Mutating a nanobody against tubulin-specific chaperone A

The starting design was a nanobody (VHH) of 122 residues, and the modelling could not place it on its target with any confidence. That target was tubulin-specific chaperone A from Acytosteliales. All structures and binding outcomes here are computed predictions, and none has been measured.

Target sequence: MVLVSKSSTLASDLNRNLKVKIDSLKRLEKDYKYYQKELEEQKNTVQQFKNDSTKDEYDVKKQVEILDENKTMIIDTVKRLTDSVNILTDFLDDNQDKTESLEQYNEALELVERLYSEYLDGN

Starting nanobody: EVQLQASGGGFVQPGGSLRLSCAASGSTSNSYSIGWFRQAPGKEREFVSAIFLRVSDSSYYADSVKGRFTISRDNSKNTVYLQMNSLRAEDTATYYCAPGRGVRKEKSYSYWGQGTQVTVSS

A model of the two together, with the target as the first chain:
């Protein structure tokens, strides 16, 4: 395969692609942490409504439904994180010879390592 | 450049265990990972497991070995280990270790040494 006439443009495209993937992962991790915090707050809200004599059965049920939605968002966010980590992993491996000298390559590899350690089944 | 020596292969019955060693004679500070790959006769070299070197001892496994193999590191001996449990006939291969700057693809790893033969047969 010959890539002679496009090598500098290819490197620029790969840098942009790498930045997008890193930023997407960071947003997903931020979303996960946000949903964890929201889950804990909603657990407290459900308990407060159960103990509040001014709240009826429908008021409590509505808050429990919100709690269940929060749990669903956490599951979905972990799945999205997993998928995105795998995509970035493949991108780094597939393009290592073209991107390894870039500052963001080191950042991306360290991010992948941390996310596998914290959220994914590797240890 | 770092040099890695894979050892510890041998003959084992199905269901048995074996521990491979990958000893480094030099600094691995320029590597992000140490990876194990294997190659059966007539097949391409395939990824088995990798251990990350920079942030934590976190690791990654091919689906075919997950839950059966464990990769670990002993920094005092500058050695990476692959503990292989519940071995199957399809695990028969030459096993190689190599340093890399990626995760799970052969092209991210370099400085391939000679491998160590693992044979799983009744």
């Amino acid at each position: 395969m010959v890539l002679v006439s496009k090598s500098s443009t290819l490197a620029s495209d790969l840098n942009r692609n790498l930045k997008v993937k890193i930023d997407s992962l960071k947003r997903l991790e931020k979303d996960y942490k946000y949903y964890q915090k929201e889950l804990e707050e909603q657990k407290n809200t459900v308990q407060q409504f159960k103990n509040d004599s001014t709240k009826d059965e429908y008021d409590v049920k509505k808050q429990v439904e919100i709690l269940d939605e929060n749990k669903t968002m956490i599951i979905d966010t972990v799945k999205r994180l997993t998928d995105s980590v795998n995509i970035l992993t493949d991108f780094l491996d597939d393009n290592q010879d073209k991107t390894e000298s870039l500052e963001q390559y080191n950042e991306a590899l360290e991010l992948v390592e941390r996310l596998y350690s914290e959220y994914l089944d590797g240890n | 450049e770092v040099q890695l020596q894979a050892s510890g292969g041998g003959f084992v019955q199905p269901g048995g265990s074996l521990r491979l060693s990958c000893a480094a004679s030099g600094s691995t500070s320029n590597s992000y990972s140490i990876g194990w790959f294997r190659q059966a006769p007539g097949k391409e070299r395939e990824f088995v497991s990798a251990i990350f070197l920079r942030v934590s001892d976190s690791s990654y496994y091919a689906d075919s070995v997950k839950g059966r193999f464990t990769i670990s590191r002993d920094n005092s001996k500058n050695t990476v280990y692959l503990q292989m449990n519940s071995l199957r006939a399809e695990d028969t291969a030459t096993y190689y270790c190599a340093p890399g700057r990626g995760v799970r693809k052969e092209k991210s790893y370099s400085y391939w040494g000679q491998g160590t033969q693992v044979t799983v047969s009744s």

Residues are numbered sequentially along each chain, not by an antibody scheme. Each trial was compared with the parent sequence, meaning the best design up to that point.

1. S58G in CDR2 and V103F in CDR3 together strengthened the modelled interaction, and both entered the parent sequence. The nanobody now had a defined position, with Phe103 lying against the target's helical residues Thr89, Leu92, Asp93, Leu109 and Val112, and its backbone hydrogen bonding to Asp93. Gly58 made no consistent contact. A large aromatic ring plausibly suited this partly hydrophobic patch, though neither mutation was tested alone.

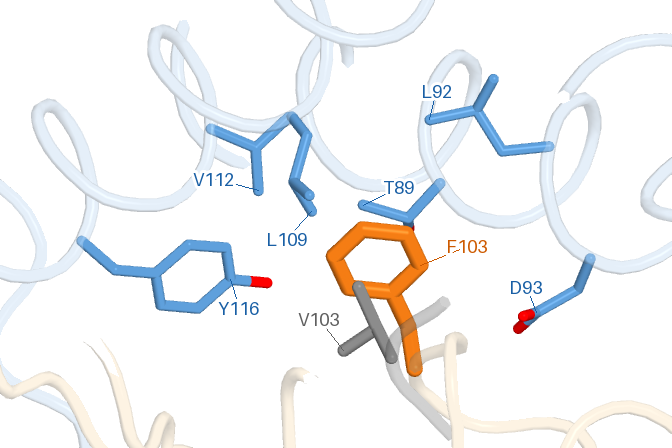
V103F, with the old side chain in gray, the new one in orange, and target residues including Leu92, Leu109 and Val112 in blue. Each close-up shows one of several predicted models, with close polar atoms joined by dashes; some don't hold up in repeat predictions, and the text doesn't count them.

2. With F52S in CDR2 and G102D in CDR3, the design ranked far lower and was dropped. Phe52 had rested on target Glu113 and Tyr116, while Gly102 only grazed Asp93. The variant could not be placed reliably. Serine may have given up useful packing, or the new aspartate may have been repelled by the acidic surface.

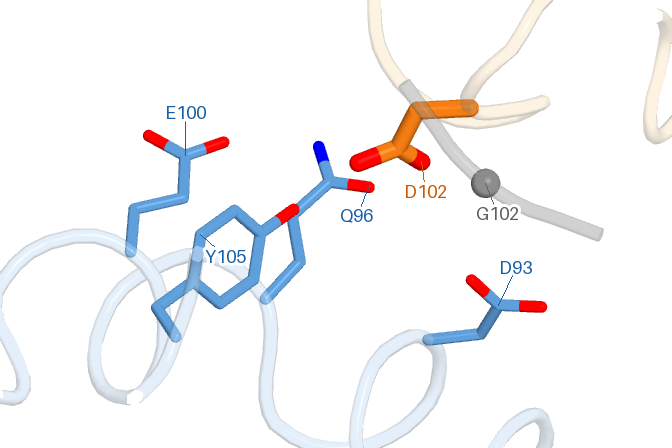
G102D with target Asp93, Gln96, Glu100 and Tyr105.

3. The CDR3 pair R104H and K105H proved far inferior by the score, so the parent sequence stood. Arg104 and Lys105 had formed salt bridges with target Asp90 and Asp94, respectively, and the variant had no dependable binding position. Histidine is shorter and mostly uncharged at neutral pH, so it probably could not sustain either bridge.

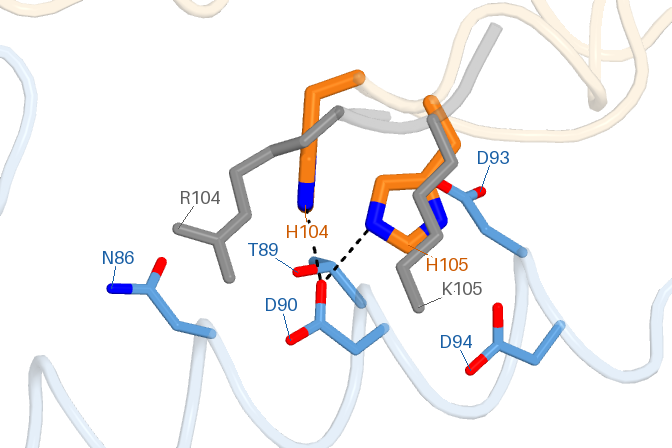
R104H and K105H with target Asn86, Thr89, Asp90, Asp93 and Asp94.

4. S56N in CDR2 left the ranking essentially unchanged and was not kept. Ser56 had made no consistent contact, and asparagine only brushed target Ser117. Elsewhere, framework Tyr61 lost a hydrogen bond to target Asn123. The side chain at position 56 seemed too peripheral for this exchange to matter.

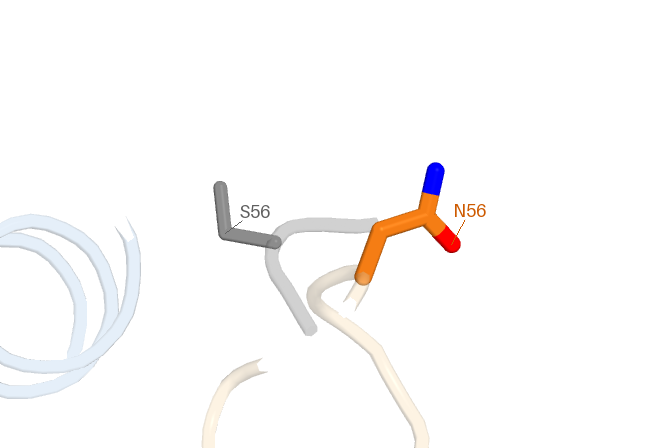
S56N, with the old binder laid onto the new pose and no target residue near enough to draw.

5. After S108T in CDR3, the design ranked higher and became the parent sequence. Serine had hydrogen bonded to target Asp93 and Gln96, whereas threonine packed against them, perhaps helped by its extra methyl group. Binder Val55 also gained packing on Glu113, and Arg101 a backbone hydrogen bond to Gln96. Binder Tyr61 lost its bond to Asn123 and Lys105 its packing on Asp90 and Asp94, so the benefit may have reflected a wider adjustment.

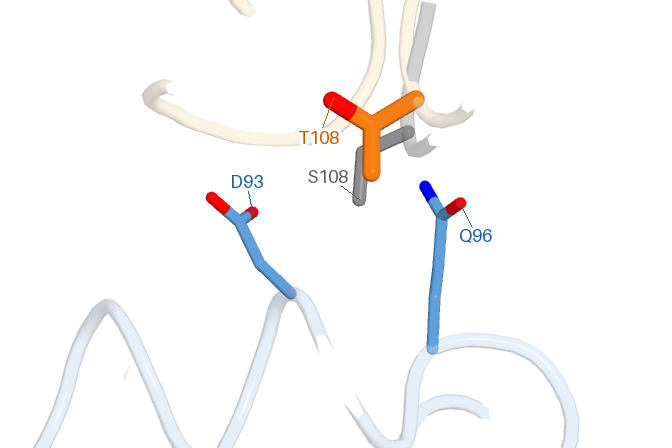
S108T with target Asp93 and Gln96.

6. R54F and V55G, neighbours in CDR2, gave a design superior by the score, and both were carried forward. Arg54's salt bridge to target Glu113 gave way to Phe54 packing along Leu109, Glu110 and Glu113. Val55 had lain against Glu113 and Ser117, but glycine hardly reached Glu113. The backbones of binder Ser56 and Asp57 gained hydrogen bonds to Glu113, Phe52 traded target Tyr116 for Val112, and Tyr61 stopped packing on Asn123. The ring may have extended the hydrophobic contact while glycine let the loop settle, but their contributions were not separated.

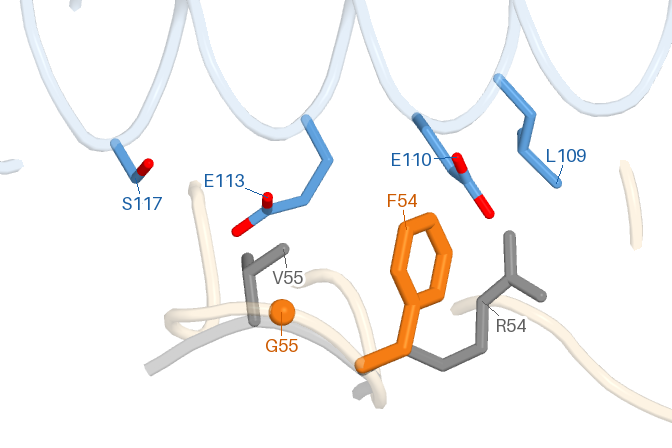
R54F and V55G with target Leu109, Glu110, Glu113 and Ser117.

7. When R104L and T108Y were made in CDR3, the modelled interaction became much weaker, and neither was retained. Arg104 had hydrogen bonded to target Asn86 and Thr89 besides pairing with Asp90, and Thr108 had sat against Asp93 and Gln96. No trustworthy complex emerged for the variant. Leucine's side chain cannot make those polar bonds, and tyrosine may have been too bulky for threonine's place.

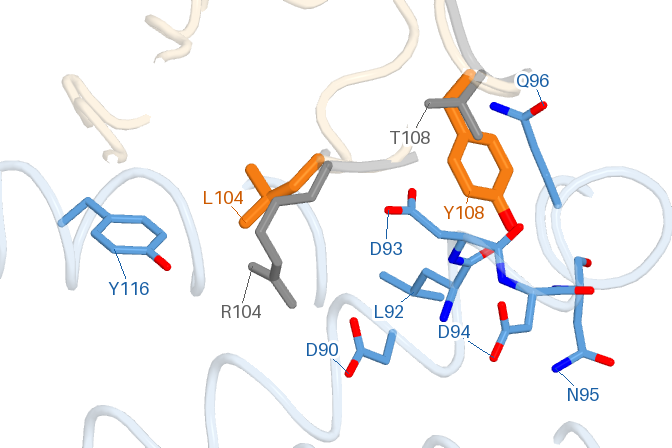
R104L and T108Y laid onto the earlier design's pose, with target residues including Asp90, Asp93 and Gln96.

8. F52T, alone in CDR2, ranked far below the parent sequence and was discarded. The phenyl ring had covered target Val112 and Glu113, and with threonine the nanobody's position became uncertain. This single mutation suggested that a small polar side chain could not supply the packing needed here, consistent with the earlier pair containing F52S.

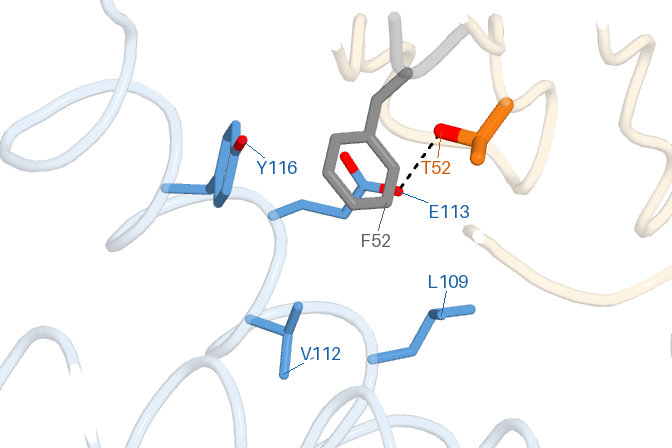
F52T with target Leu109, Val112, Glu113 and Tyr116.

9. R101M in CDR3 greatly weakened the modelled interaction, so arginine stayed. Arg101 had made a salt bridge to target Glu100 and a backbone hydrogen bond to Gln96, whereas the variant found no convincing fit. Methionine keeps a long, flexible chain but has no charge, which pointed to the salt bridge as the likely loss.

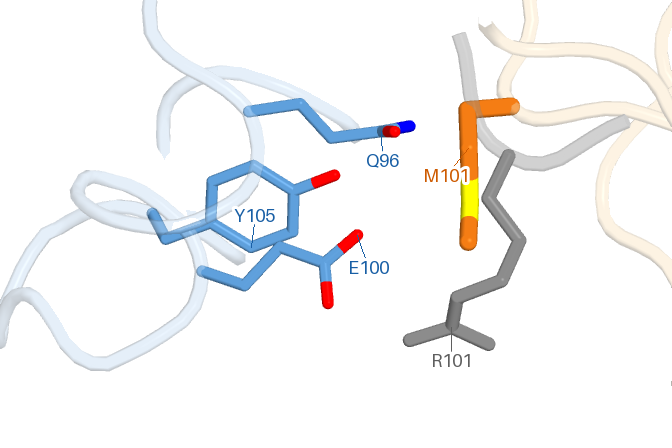
R101M laid onto the earlier design's pose, with target Gln96, Glu100 and Tyr105.

10. Combining S59K in CDR2 with T108I in CDR3 produced a design far inferior by the score, which was set aside. Ser59 had lightly touched target Tyr116, Asp121 and Gly122, and Thr108 had packed against Asp93 and Gln96. The variant's placement was unresolved. Lysine might have crowded the edge of the site, or isoleucine, lacking threonine's hydroxyl, might have suited its polar neighbours poorly.

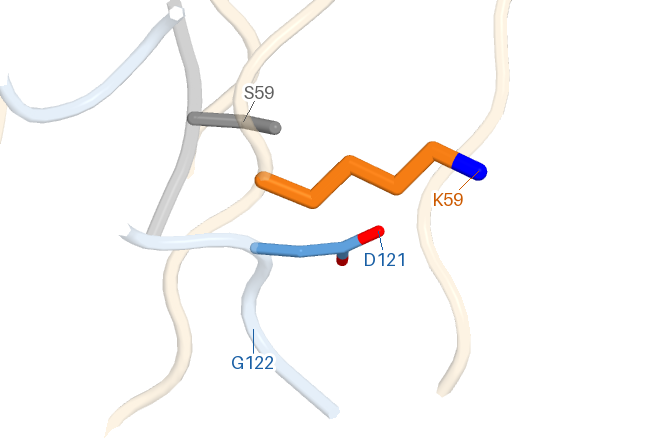
S59K with target Asp121 and Gly122.

11. G55I in CDR2 and F103N in CDR3 sent the design much lower in the ranking, and neither was adopted. Gly55 had only skimmed target Glu113, but Phe103 had covered the patch around Leu92, Leu109 and Val112. The model no longer settled on a binding position. Asparagine was probably a poor match for that greasy surface, although isoleucine could also have strained the CDR2 loop.

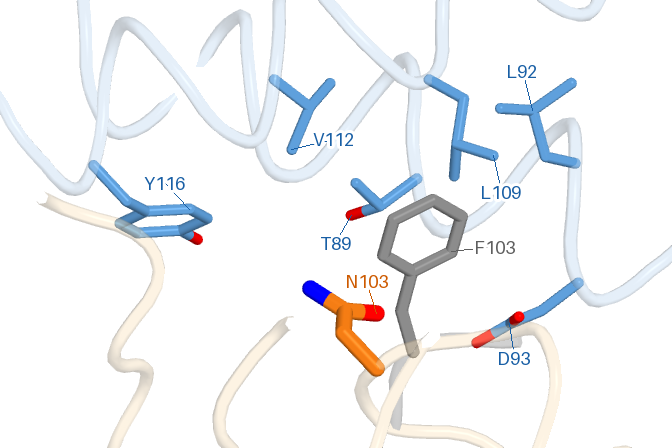
F103N laid onto the earlier design's pose, with target residues including Leu92, Leu109 and Val112.

12. Y32I in CDR1 came out about level with the parent sequence, which kept its tyrosine. Tyr32 had leaned on target Tyr105 and Leu109, while isoleucine reached only Leu109. Binder Phe52 regained contact with Tyr116, and Arg101 lost its backbone bond to Gln96. An aliphatic side chain apparently sufficed here, or the small changes offset one another.

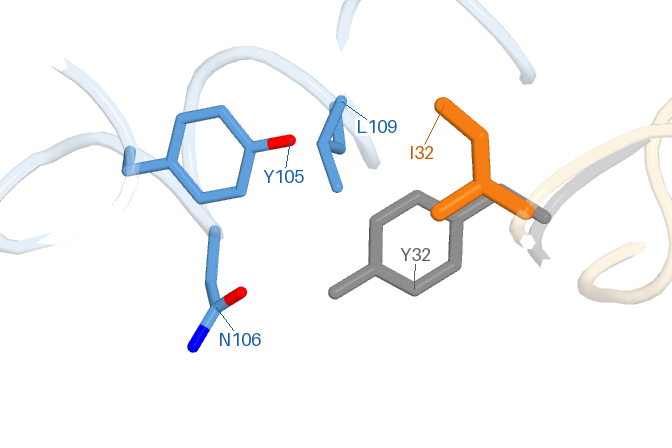
Y32I with target Tyr105, Asn106 and Leu109.

13. With Y32S in CDR1 and F52H in CDR2, the modelled interaction was far weaker, and the pair was rejected. Tyr32 had contacted target Tyr105 and Leu109, and Phe52 had contacted Val112 and Glu113. The variant lacked a reliable orientation. Both mutations reduced hydrophobic surface, a plausible cause, but whether histidine alone would have been tolerated remained unknown.

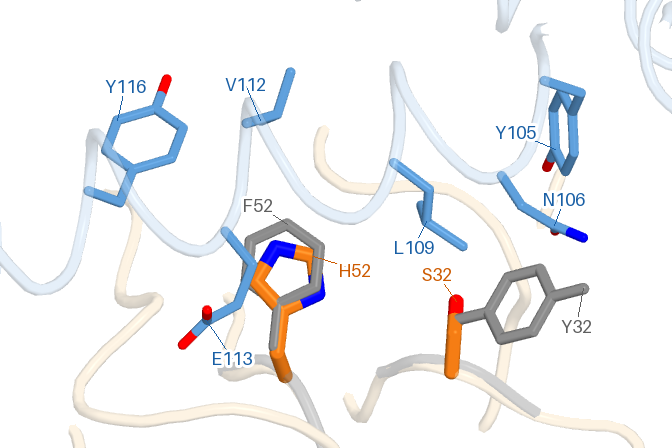
Y32S and F52H laid onto the earlier design's pose, with target residues including Tyr105, Leu109, Val112 and Glu113.

14. The CDR2 mutations G55Q and S59H ranked far lower and were not carried forward. Gly55 had been marginally in touch with target Glu113, as had Ser59 with Tyr116, Asp121 and Gly122. Such light contacts did not explain why the variant could no longer be positioned. Larger side chains may have disturbed the loop's shape.

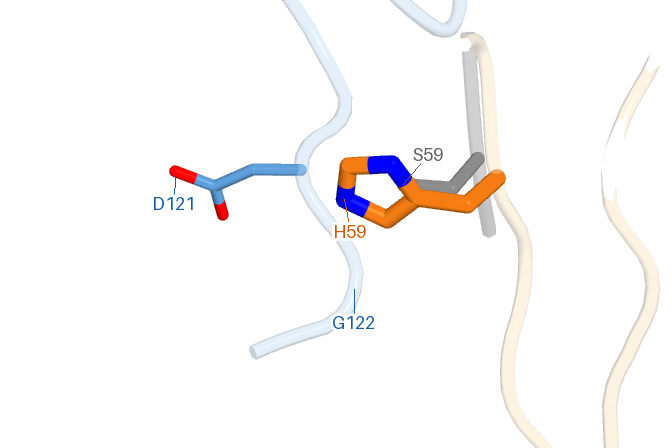
S59H with target Asp121 and Gly122.

15. S59T in CDR2, paired with R104N in CDR3, was greatly inferior by the score, leaving the parent sequence unchanged. Ser59 had sat at the fringe near target Asp121, while Arg104 had bonded to Asn86, Thr89 and Asp90. No secure arrangement was predicted for the variant. Asparagine lacks arginine's reach and charge, a likely cause, though the threonine could have contributed.

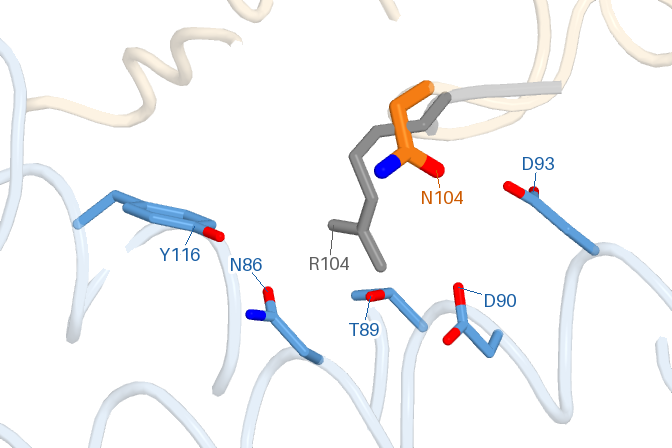
R104N laid onto the earlier design's pose, with target residues including Asn86, Thr89 and Asp90.

16. R101E in CDR3 made the modelled interaction much weaker and was discarded. Arg101 had paired with target Glu100, and reversing its charge left the nanobody without a clear position. Repulsion was plausible, but neutral methionine had also fared badly, so losing the positive side chain may have been enough.

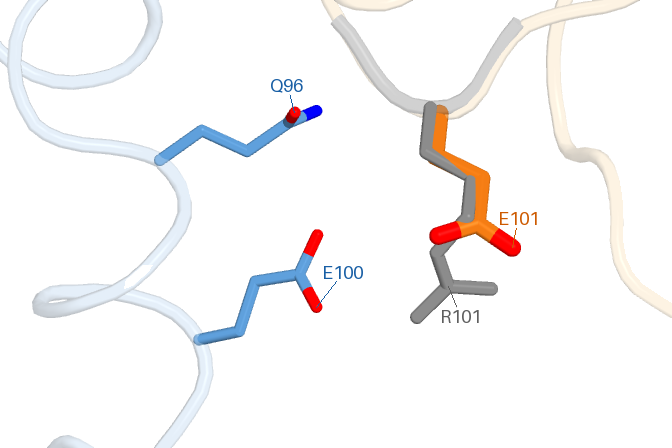
R101E laid onto the earlier design's pose, with target Gln96 and Glu100.

The best design overall came from trial 6 and carried R54F, V55G, S58G, V103F and S108T. It ranked far higher than the start, and its interface was predicted with moderate confidence.

Final nanobody: EVQLQASGGGFVQPGGSLRLSCAASGSTSNSYSIGWFRQAPGKEREFVSAIFLFGSDGSYYADSVKGRFTISRDNSKNTVYLQMNSLRAEDTATYYCAPGRGFRKEKTYSYWGQGTQVTVSS

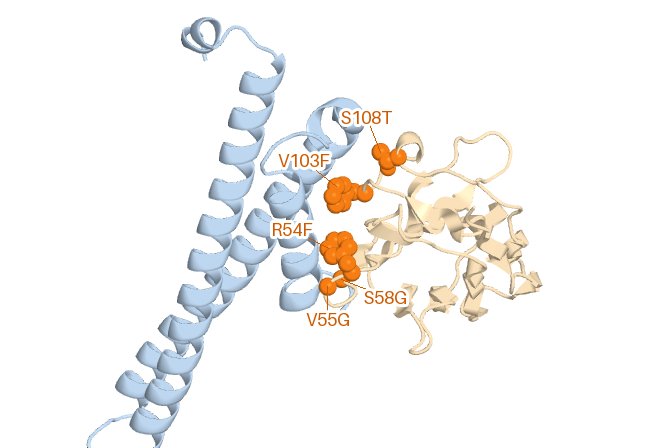
The whole final complex, with the target in pale blue, the binder in pale orange and the side chains that differ from the start as orange spheres.

The predictions favored a binder that covered the target's hydrophobic helical patch and met the surrounding acids with positive charge. Binder Phe103, Phe52 and Phe54 together covered target Leu92, Leu109 and Val112, supported by tyrosine or isoleucine at position 32. Around them, binder Arg101, Arg104 and Lys105 paired with target Glu100, Asp90 and Asp94, respectively. Threonine was preferred to serine at binder position 108, against Asp93 and Gln96.

In CDR2, the favored design had small residues at positions 55, 58 and 59, and the backbone of residues 56 to 58 hydrogen bonded to target Glu113. The framework added contacts that no mutation tested: Tyr60 on target Tyr116, Tyr61 on Asp121 and Gly122, and Lys66 in a salt bridge with Asp121.

The clearest things to avoid, each shown by single mutations, were a small polar replacement for binder Phe52 and a neutral or acidic one for Arg101. Paired mutations also argued, less directly, against a polar residue at 103, loss of charge at 104 and 105, an acid at 102, and bulkier side chains at 55, 59 and 108.